# A nanobody against a SWIM-type domain-containing protein

The target is the SWIM-type domain-containing protein from a Thermoprotei archaeon.

Target sequence: MEREACTTLSQISEDALRLALAKLRARFRGKSKAWLKRCAKRLKDVQRVDVDSWAVKGRPELGDRYPSYLVRVIDGRYRCSCHSPYRPYAAKRRRSVCSHVGSVVLYRLVKRLGGLGDA

Starting nanobody, numbered sequentially along the chain rather than by an antibody scheme: QVQLVESGGGLVQTGDSLRLSCAASGRTSSLDIMGWFRQAPGKERELVAAIDTGTGTPYYADFAKGRFTISRDNAKNMLYLRMSSLKPEDTAVYYCAAIAPDDGGYVPDLKTYWGQGTQVTVSS

Co-folded model of the target and the binder:
Amino acid sequence: MEREACTTLSQISEDALRLALAKLRARFRGKSKAWLKRCAKRLKDVQRVDVDSWAVKGRPELGDRYPSYLVRVIDGRYRCSCHSPYRPYAAKRRRSVCSHVGSVVLYRLVKRLGGLGDA
Amino acid sequence: QVQLVESGGGLVQTGDSLRLSCAASGRTSSLDIMGWFRQAPGKERELVAAIDTGTGTPYYADFAKGRFTISRDNAKNMLYLRMSSLKPEDTAVYYCAAIAPDDGGYVPDLKTYWGQGTQVTVSS
Repeated sequence: MEREACTTLSQISEDALRLALAKLRARFRGKSKAWLKRCAKRLKDVQRVDVDSWAVKGRPELGDRYPSYLVRVIDGRYRCSCHSPYRPYAAKRRRSVCSHVGSVVLYRLVKRLGGLGDA
Repeated sequence: QVQLVESGGGLVQTGDSLRLSCAASGRTSSLDIMGWFRQAPGKERELVAAIDTGTGTPYYADFAKGRFTISRDNAKNMLYLRMSSLKPEDTAVYYCAAIAPDDGGYVPDLKTYWGQGTQVTVSS
């Protein structure tokens, strides 16, 4: 019996999801297992809202303060509304990847592996 | 940039085998995933098989399991698809694809690179 990863991805095989998770882990090598699990748990909460933007539902049990987060791709880079732009010299903070961004990266990779195109 | 060139397509009969090849060139050291997709006339493009370029772990669409084998030659930057027990419904243009980061920098976007495709036609 196949495990359902999220409602929008129910037709994707378990092998495709497993590959996507392995690649997410390889890309964000400095992130903990707990971070990776948060990204996976958020998959059902990701919804594309524009060509380069995704909404991620907030979850208090995952440490979220807001009901929703906006993740965008700007100039080929991911940005999340949970990060402040007020400190432009904070390169370490700009390199800090939240699980909202991670969940969008995972979501998009799963969609591409399923042949559904970029979503 | 990555360039992908497919070869090995052609006209075959039901039950035949065929091996597709894909030569990758350019910035190939950063490829995350390579795979084969196919598109029949009037249908959407669909995944056939994919391979993790780091581990060599394959993934297959349900229709390909047991009939198709994906493999990669790292030294030659070649991706292969061996297709056996071919059926008329396998008739399609087959595309080699690669997923890689767009460029360096903080959390770069991912891009899919496509070959131009090779026609496979399976007659009854």

Every structure and outcome described here is computed, and none has been tested experimentally.

## The CDR3 loop and its neighbors

The first variant makes the nanobody changes Ala50→Asn, Tyr106→Ser and Lys111→Tyr. Tyr106 hydrogen-bonds to the backbone of target Arg94 and Arg95 and rests against Val97, while Ala50 grazes target Leu19 and Leu113, and Lys111 grazes target Arg112. The modelled interface deteriorates sharply, leaving no reliable binding arrangement. Serine may be too short to replace tyrosine here, but any of the changes could be responsible.

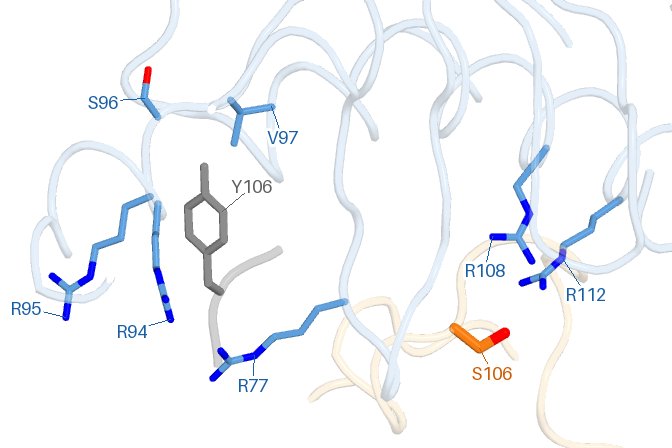
Tyr106→Ser, overlaid on the earlier pose near target Arg94, Arg95 and Val97, with the old side chain gray, the new one orange and target residues blue. The close-ups each come from a single predicted structure, whose polar contacts are dashed; the text follows the consensus of the predictions, so the two can differ.

The next variant combines Ile99→Asn, Asp102→Leu and Tyr106→Pro. Besides Tyr106, this replaces an isoleucine lying against target Leu109 and an aspartate with no lasting contact. It is strongly disfavored by the calculation, which cannot place it with confidence. A polar amide is a poor partner for leucine, and proline restricts the loop's backbone, so either could contribute.

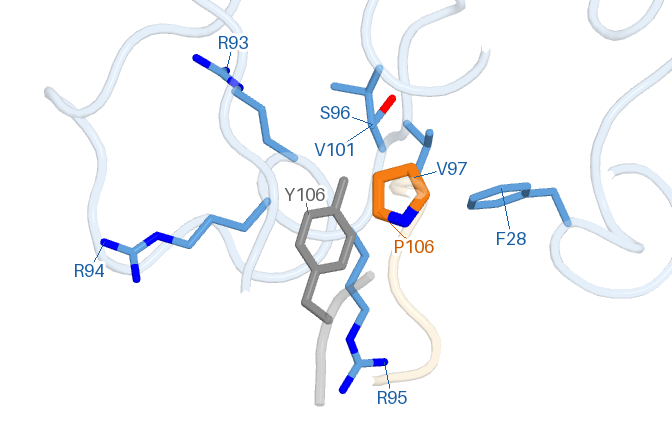
Tyr106→Pro, overlaid on the earlier pose near target Arg94, Arg95 and Val97.

Tyr106→Pro appears again, now with Ile99→Asp and Pro101→Trp; the original Pro101 leans on target Arg27. The set is predicted to weaken binding greatly, and no dependable pose emerges. Putting a charge beside target Leu109 may be costly, though its effect is not isolated.

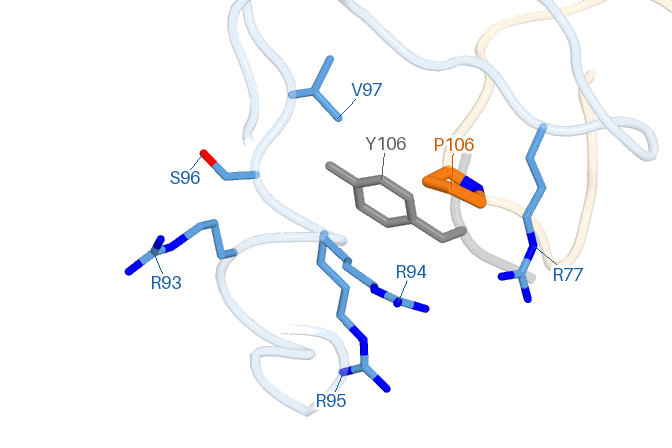
Tyr106→Pro, overlaid on the earlier pose beside target Arg93 through Val97.

Asp52→Lys, Pro101→Tyr and Asp109→Ser all alter residues facing positive charges. Nanobody Asp52 forms a salt bridge with target Lys23, and Pro101 meets target Arg27. Asp109 pairs with target Arg108 and hydrogen-bonds to Gly76 and Tyr78. The variant is expected to reduce affinity severely, and its placement is uncertain. Removing both carboxylates while setting lysine against lysine is a plausible cause.

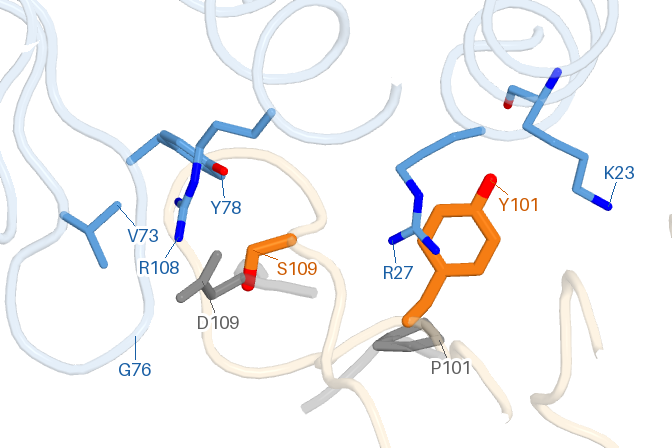
Asp109→Ser and Pro101→Tyr, overlaid on the earlier pose near target Lys23, Arg27, Tyr78 and Arg108.

Ile33→Leu and Val107→Ile keep both positions hydrophobic. Nanobody Ile33 sits against target Leu19, Lys23 and Leu113, and Val107 against target Phe28 and Tyr78. The calculation strongly disfavors the pair and settles on no clear pose. Shape may matter as much as hydrophobicity, since leucine branches differently from isoleucine and isoleucine is larger than valine. The starting design remains the current lead.

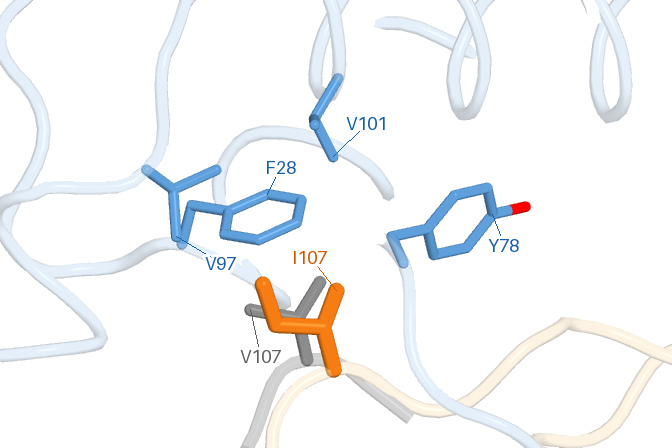
Val107→Ile beside target Phe28, Tyr78, Val97 and Val101.

Ala100→Ser comes together with Leu110→Trp. Ala100 has no persistent contact, whereas Leu110 touches target Arg27 and hydrogen-bonds through its backbone to target Arg112. The modelled interface improves, and both changes enter the current lead. Trp110 keeps that hydrogen bond and spreads across target Val105, Leu109 and Arg112, while nanobody Tyr106 loses contact with target Val97. Ser100 still makes no steady contact, so the broad indole covering a hydrophobic helix surface is the likelier explanation, although it is not tested alone.

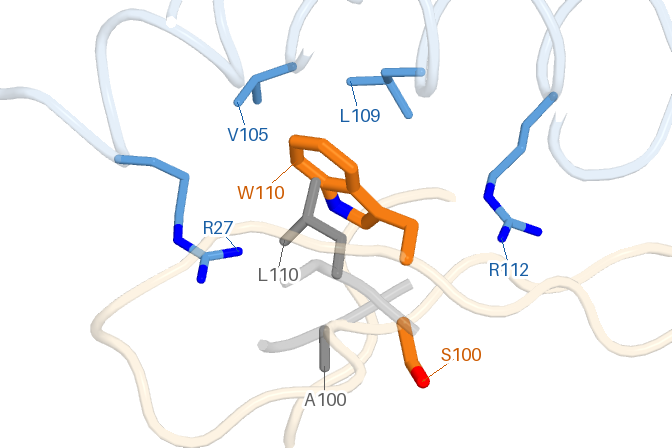
Leu110→Trp and Ala100→Ser, with target Arg27, Val105, Leu109 and Arg112.

## CDR2 and CDR1 along the target's helices

Tyr59→Asn is a single change to a CDR2 residue lying against target Asp15, Arg18 and Leu19. It is predicted to strengthen binding substantially and is carried forward. Asn59 still touches Asp15 and Leu19 but no longer reaches Arg18. In CDR3, Pro101 regains contact with target Arg27, and the backbone of Asp109 hydrogen-bonds to that arginine. A smaller side chain may let the whole nanobody seat better.

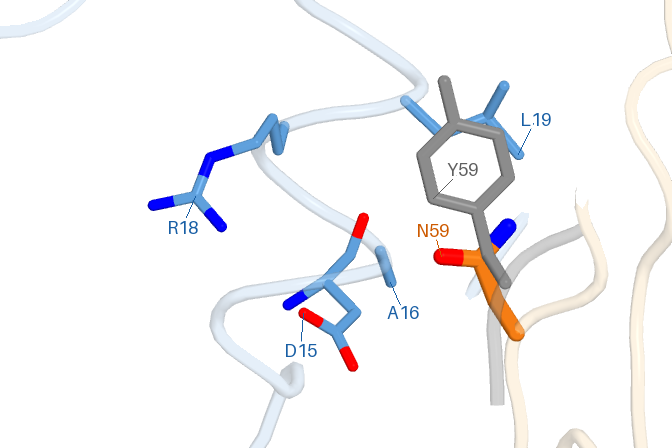
Tyr59→Asn beside target Asp15, Ala16, Arg18 and Leu19.

Asn59→His, Trp110→Asp and Lys111→Glu follow. Asn59 contacts target Asp15 and Leu19, and Lys111 only brushes target Arg112. Trp110 by now lies among target Lys23, Leu24, Arg27, Val105 and Leu109. The variant is heavily disfavored, with no trustworthy pose. Acidic residues might seem suited to this basic target, but aspartate cannot cover the nonpolar surface that tryptophan does, which probably contributes.

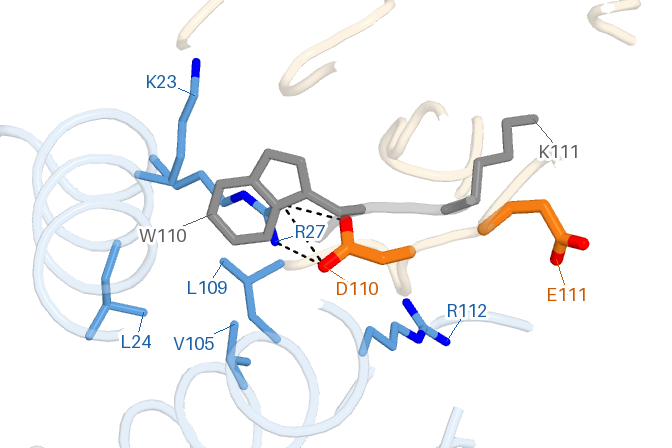
Trp110→Asp and Lys111→Glu among target Lys23, Leu24, Arg27, Val105, Leu109 and Arg112.

In CDR1, Asp32→Trp replaces a residue that rests against target Lys23 and hydrogen-bonds to it through its own backbone. This change alone is expected to reduce affinity drastically, and the nanobody can no longer be placed reliably. A bulky neutral ring probably fits poorly where a small acid complements the target's Lys23 and Arg27.

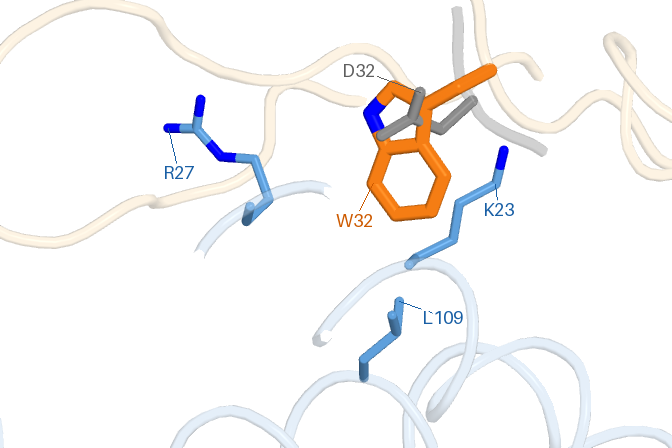
Asp32→Trp near target Lys23, Arg27 and Leu109.

Asn59→Tyr restores the original residue next to target Asp15 and Leu19, and Gly105→Val replaces a glycine that skims target Gly76. The modelled interface deteriorates. Tyr59 reaches target Arg18 again, Val105 finds no steady partner, and nanobody Pro101 and Asp109 lose their links to target Arg27. This largely reverses what Tyr59→Asn did, supporting a preference for a small residue at 59, though the valine may also matter.

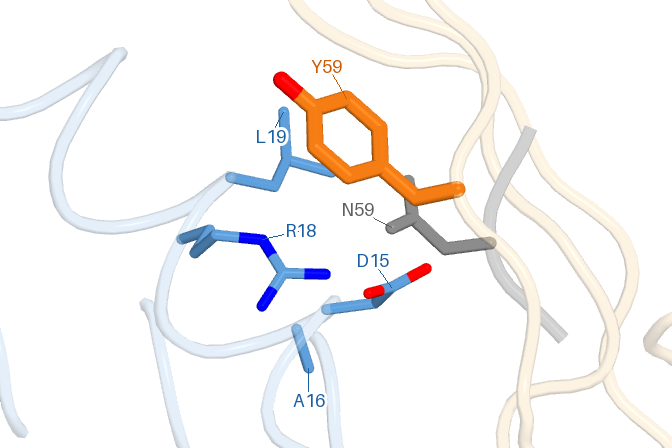
Asn59→Tyr beside target Asp15, Ala16, Arg18 and Leu19.

## The surface around target Arg27, Leu109 and Leu19

Pro108→Glu alters a CDR3 residue touching target Arg27 and Phe28. It is predicted to weaken binding, so proline stays. Glu108 keeps both contacts and adds a salt bridge to Arg27, but nanobody Val107 loses target Phe28 and Asp109 no longer rests against target Tyr78. Proline may hold the loop in a shape worth more than the added charge pair.

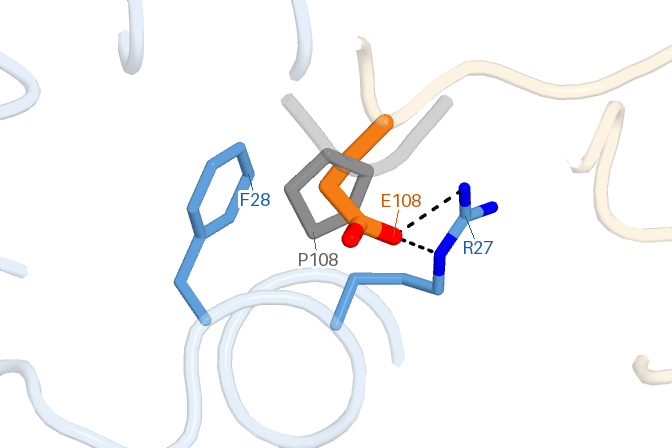
Pro108→Glu next to target Arg27 and Phe28.

Another variant combines Asp52→Asn, Ile99→Gln and Val107→Ile. In the current lead, Asp52 pairs with target Lys23, Ile99 touches target Leu113, and Val107 meets target Phe28 and Tyr78. The calculation disfavors it by a wide margin and yields no convincing pose. Each position has already been changed in a strongly disfavored variant, so the lost charge, the added polarity and the extra bulk all remain suspects.

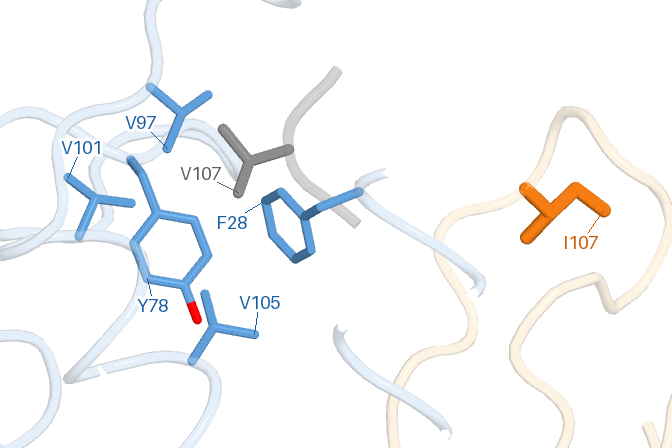
Val107→Ile, overlaid on the earlier pose near target Phe28, Tyr78, Val97 and Val101.

Asn59→Ser, Pro101→Trp and Tyr106→Glu are made together. Asn59 contacts target Asp15 and Leu19, Pro101 touches target Arg27, and Tyr106 now only grazes target Arg94. The combination is expected to enhance affinity and becomes the current lead. The pose shifts: Ser59 hydrogen-bonds to the backbone of target Asp15, Trp101 spans target Arg27 and Val105, and Glu106 lightly touches target Val73 and Gly76. Nanobody Ile33 and Ile99 both gain contact with target Leu109, while Val107 leaves target Phe28 and Tyr78.

Fuller coverage of the helices may explain the gain, but no single change can be credited. Pro101→Trp also belonged to an earlier, strongly disfavored variant, which shows how little a combined result says about each member.

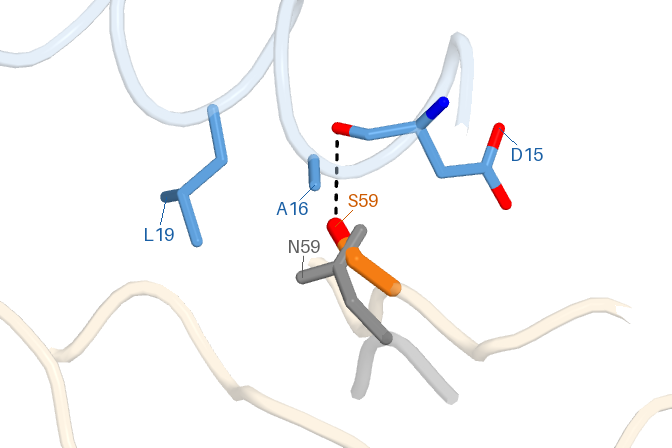
Asn59→Ser beside target Asp15, Ala16 and Leu19.

Ile33→Val shortens a side chain touching target Leu19, Lys23, Leu109 and Leu113. Predicted binding is essentially unchanged, and the current lead keeps isoleucine. Val33 retains Leu19 and Lys23 but no longer reaches the other leucines, suggesting that those contacts are dispensable for this position.

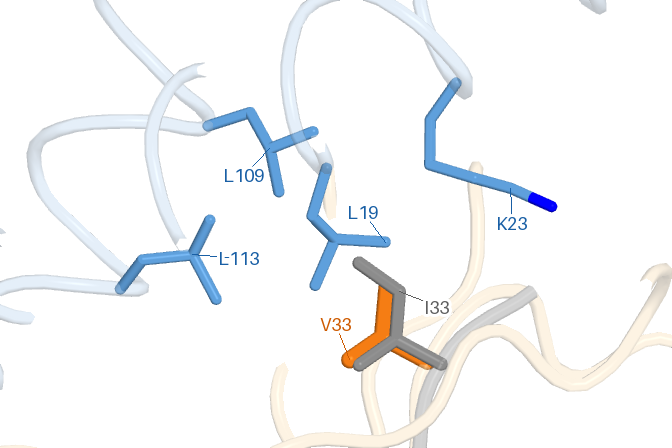
Ile33→Val among target Leu19, Lys23, Leu109 and Leu113.

Asp109→Phe replaces a nanobody carboxylate that now forms salt bridges with target Arg108 and Arg112. The modelled interface deteriorates, and the change is not kept. Phe109 makes only glancing contact with Arg108, and a new hydrogen bond from nanobody Thr112 to target Arg112 apparently cannot make up for the lost charge pairing.

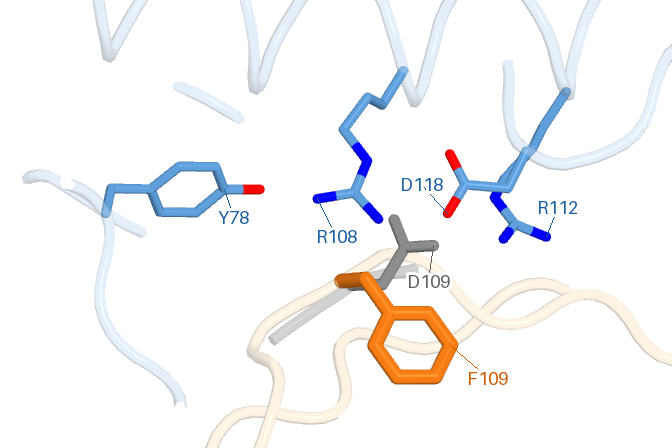
Asp109→Phe near target Tyr78, Arg108 and Arg112.

## The whole interface

The best design overall carries Tyr59→Ser, Ala100→Ser, Pro101→Trp, Tyr106→Glu and Leu110→Trp. Its interface is modelled with confidence, and it is predicted to bind far more strongly than the starting nanobody.

Final sequence: QVQLVESGGGLVQTGDSLRLSCAASGRTSSLDIMGWFRQAPGKERELVAAIDTGTGTPSYADFAKGRFTISRDNAKNMLYLRMSSLKPEDTAVYYCAAISWDDGGEVPDWKTYWGQGTQVTVSS

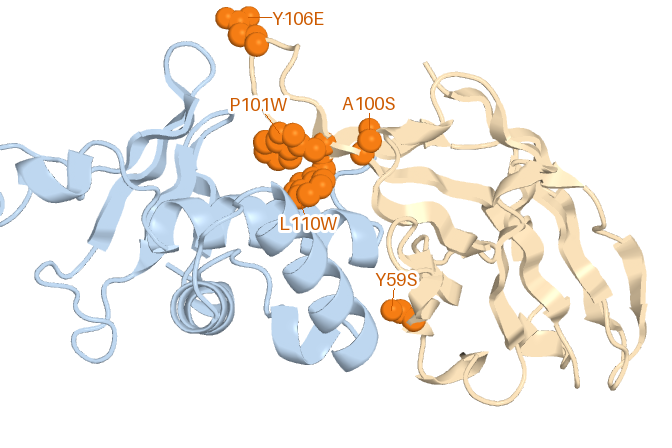
The final complex, with the target pale blue, the nanobody pale orange and the side chains that differ from the start as orange spheres.

The predictions favor a binder that covers the target's hydrophobic helix surface at Leu19, Val105, Leu109 and Leu113. Nanobody Trp110, Trp101, Ile99 and Ile33 provide that cover, with valine tolerated at 33. The tryptophans also lie against the target's long basic side chains, although neither is tested alone.

Around this patch, the predictions favor acids facing positive charges: nanobody Asp32 and Asp52 at target Lys23, and Asp109 at target Arg108 and Arg112. Target Asp15 pairs with nanobody Lys65 and is best met by a small polar residue at 59. Proline is preferred to glutamate at nanobody position 108, which ends up against target Val73, Gly76 and Tyr78.

The calculations argue against aromatic bulk at nanobody positions 32, 59 and 109. Less certainly, because the changes come in groups, they also discourage polar residues at 99, an acid at 110, isoleucine at 107 and loss of the negative charge at 52.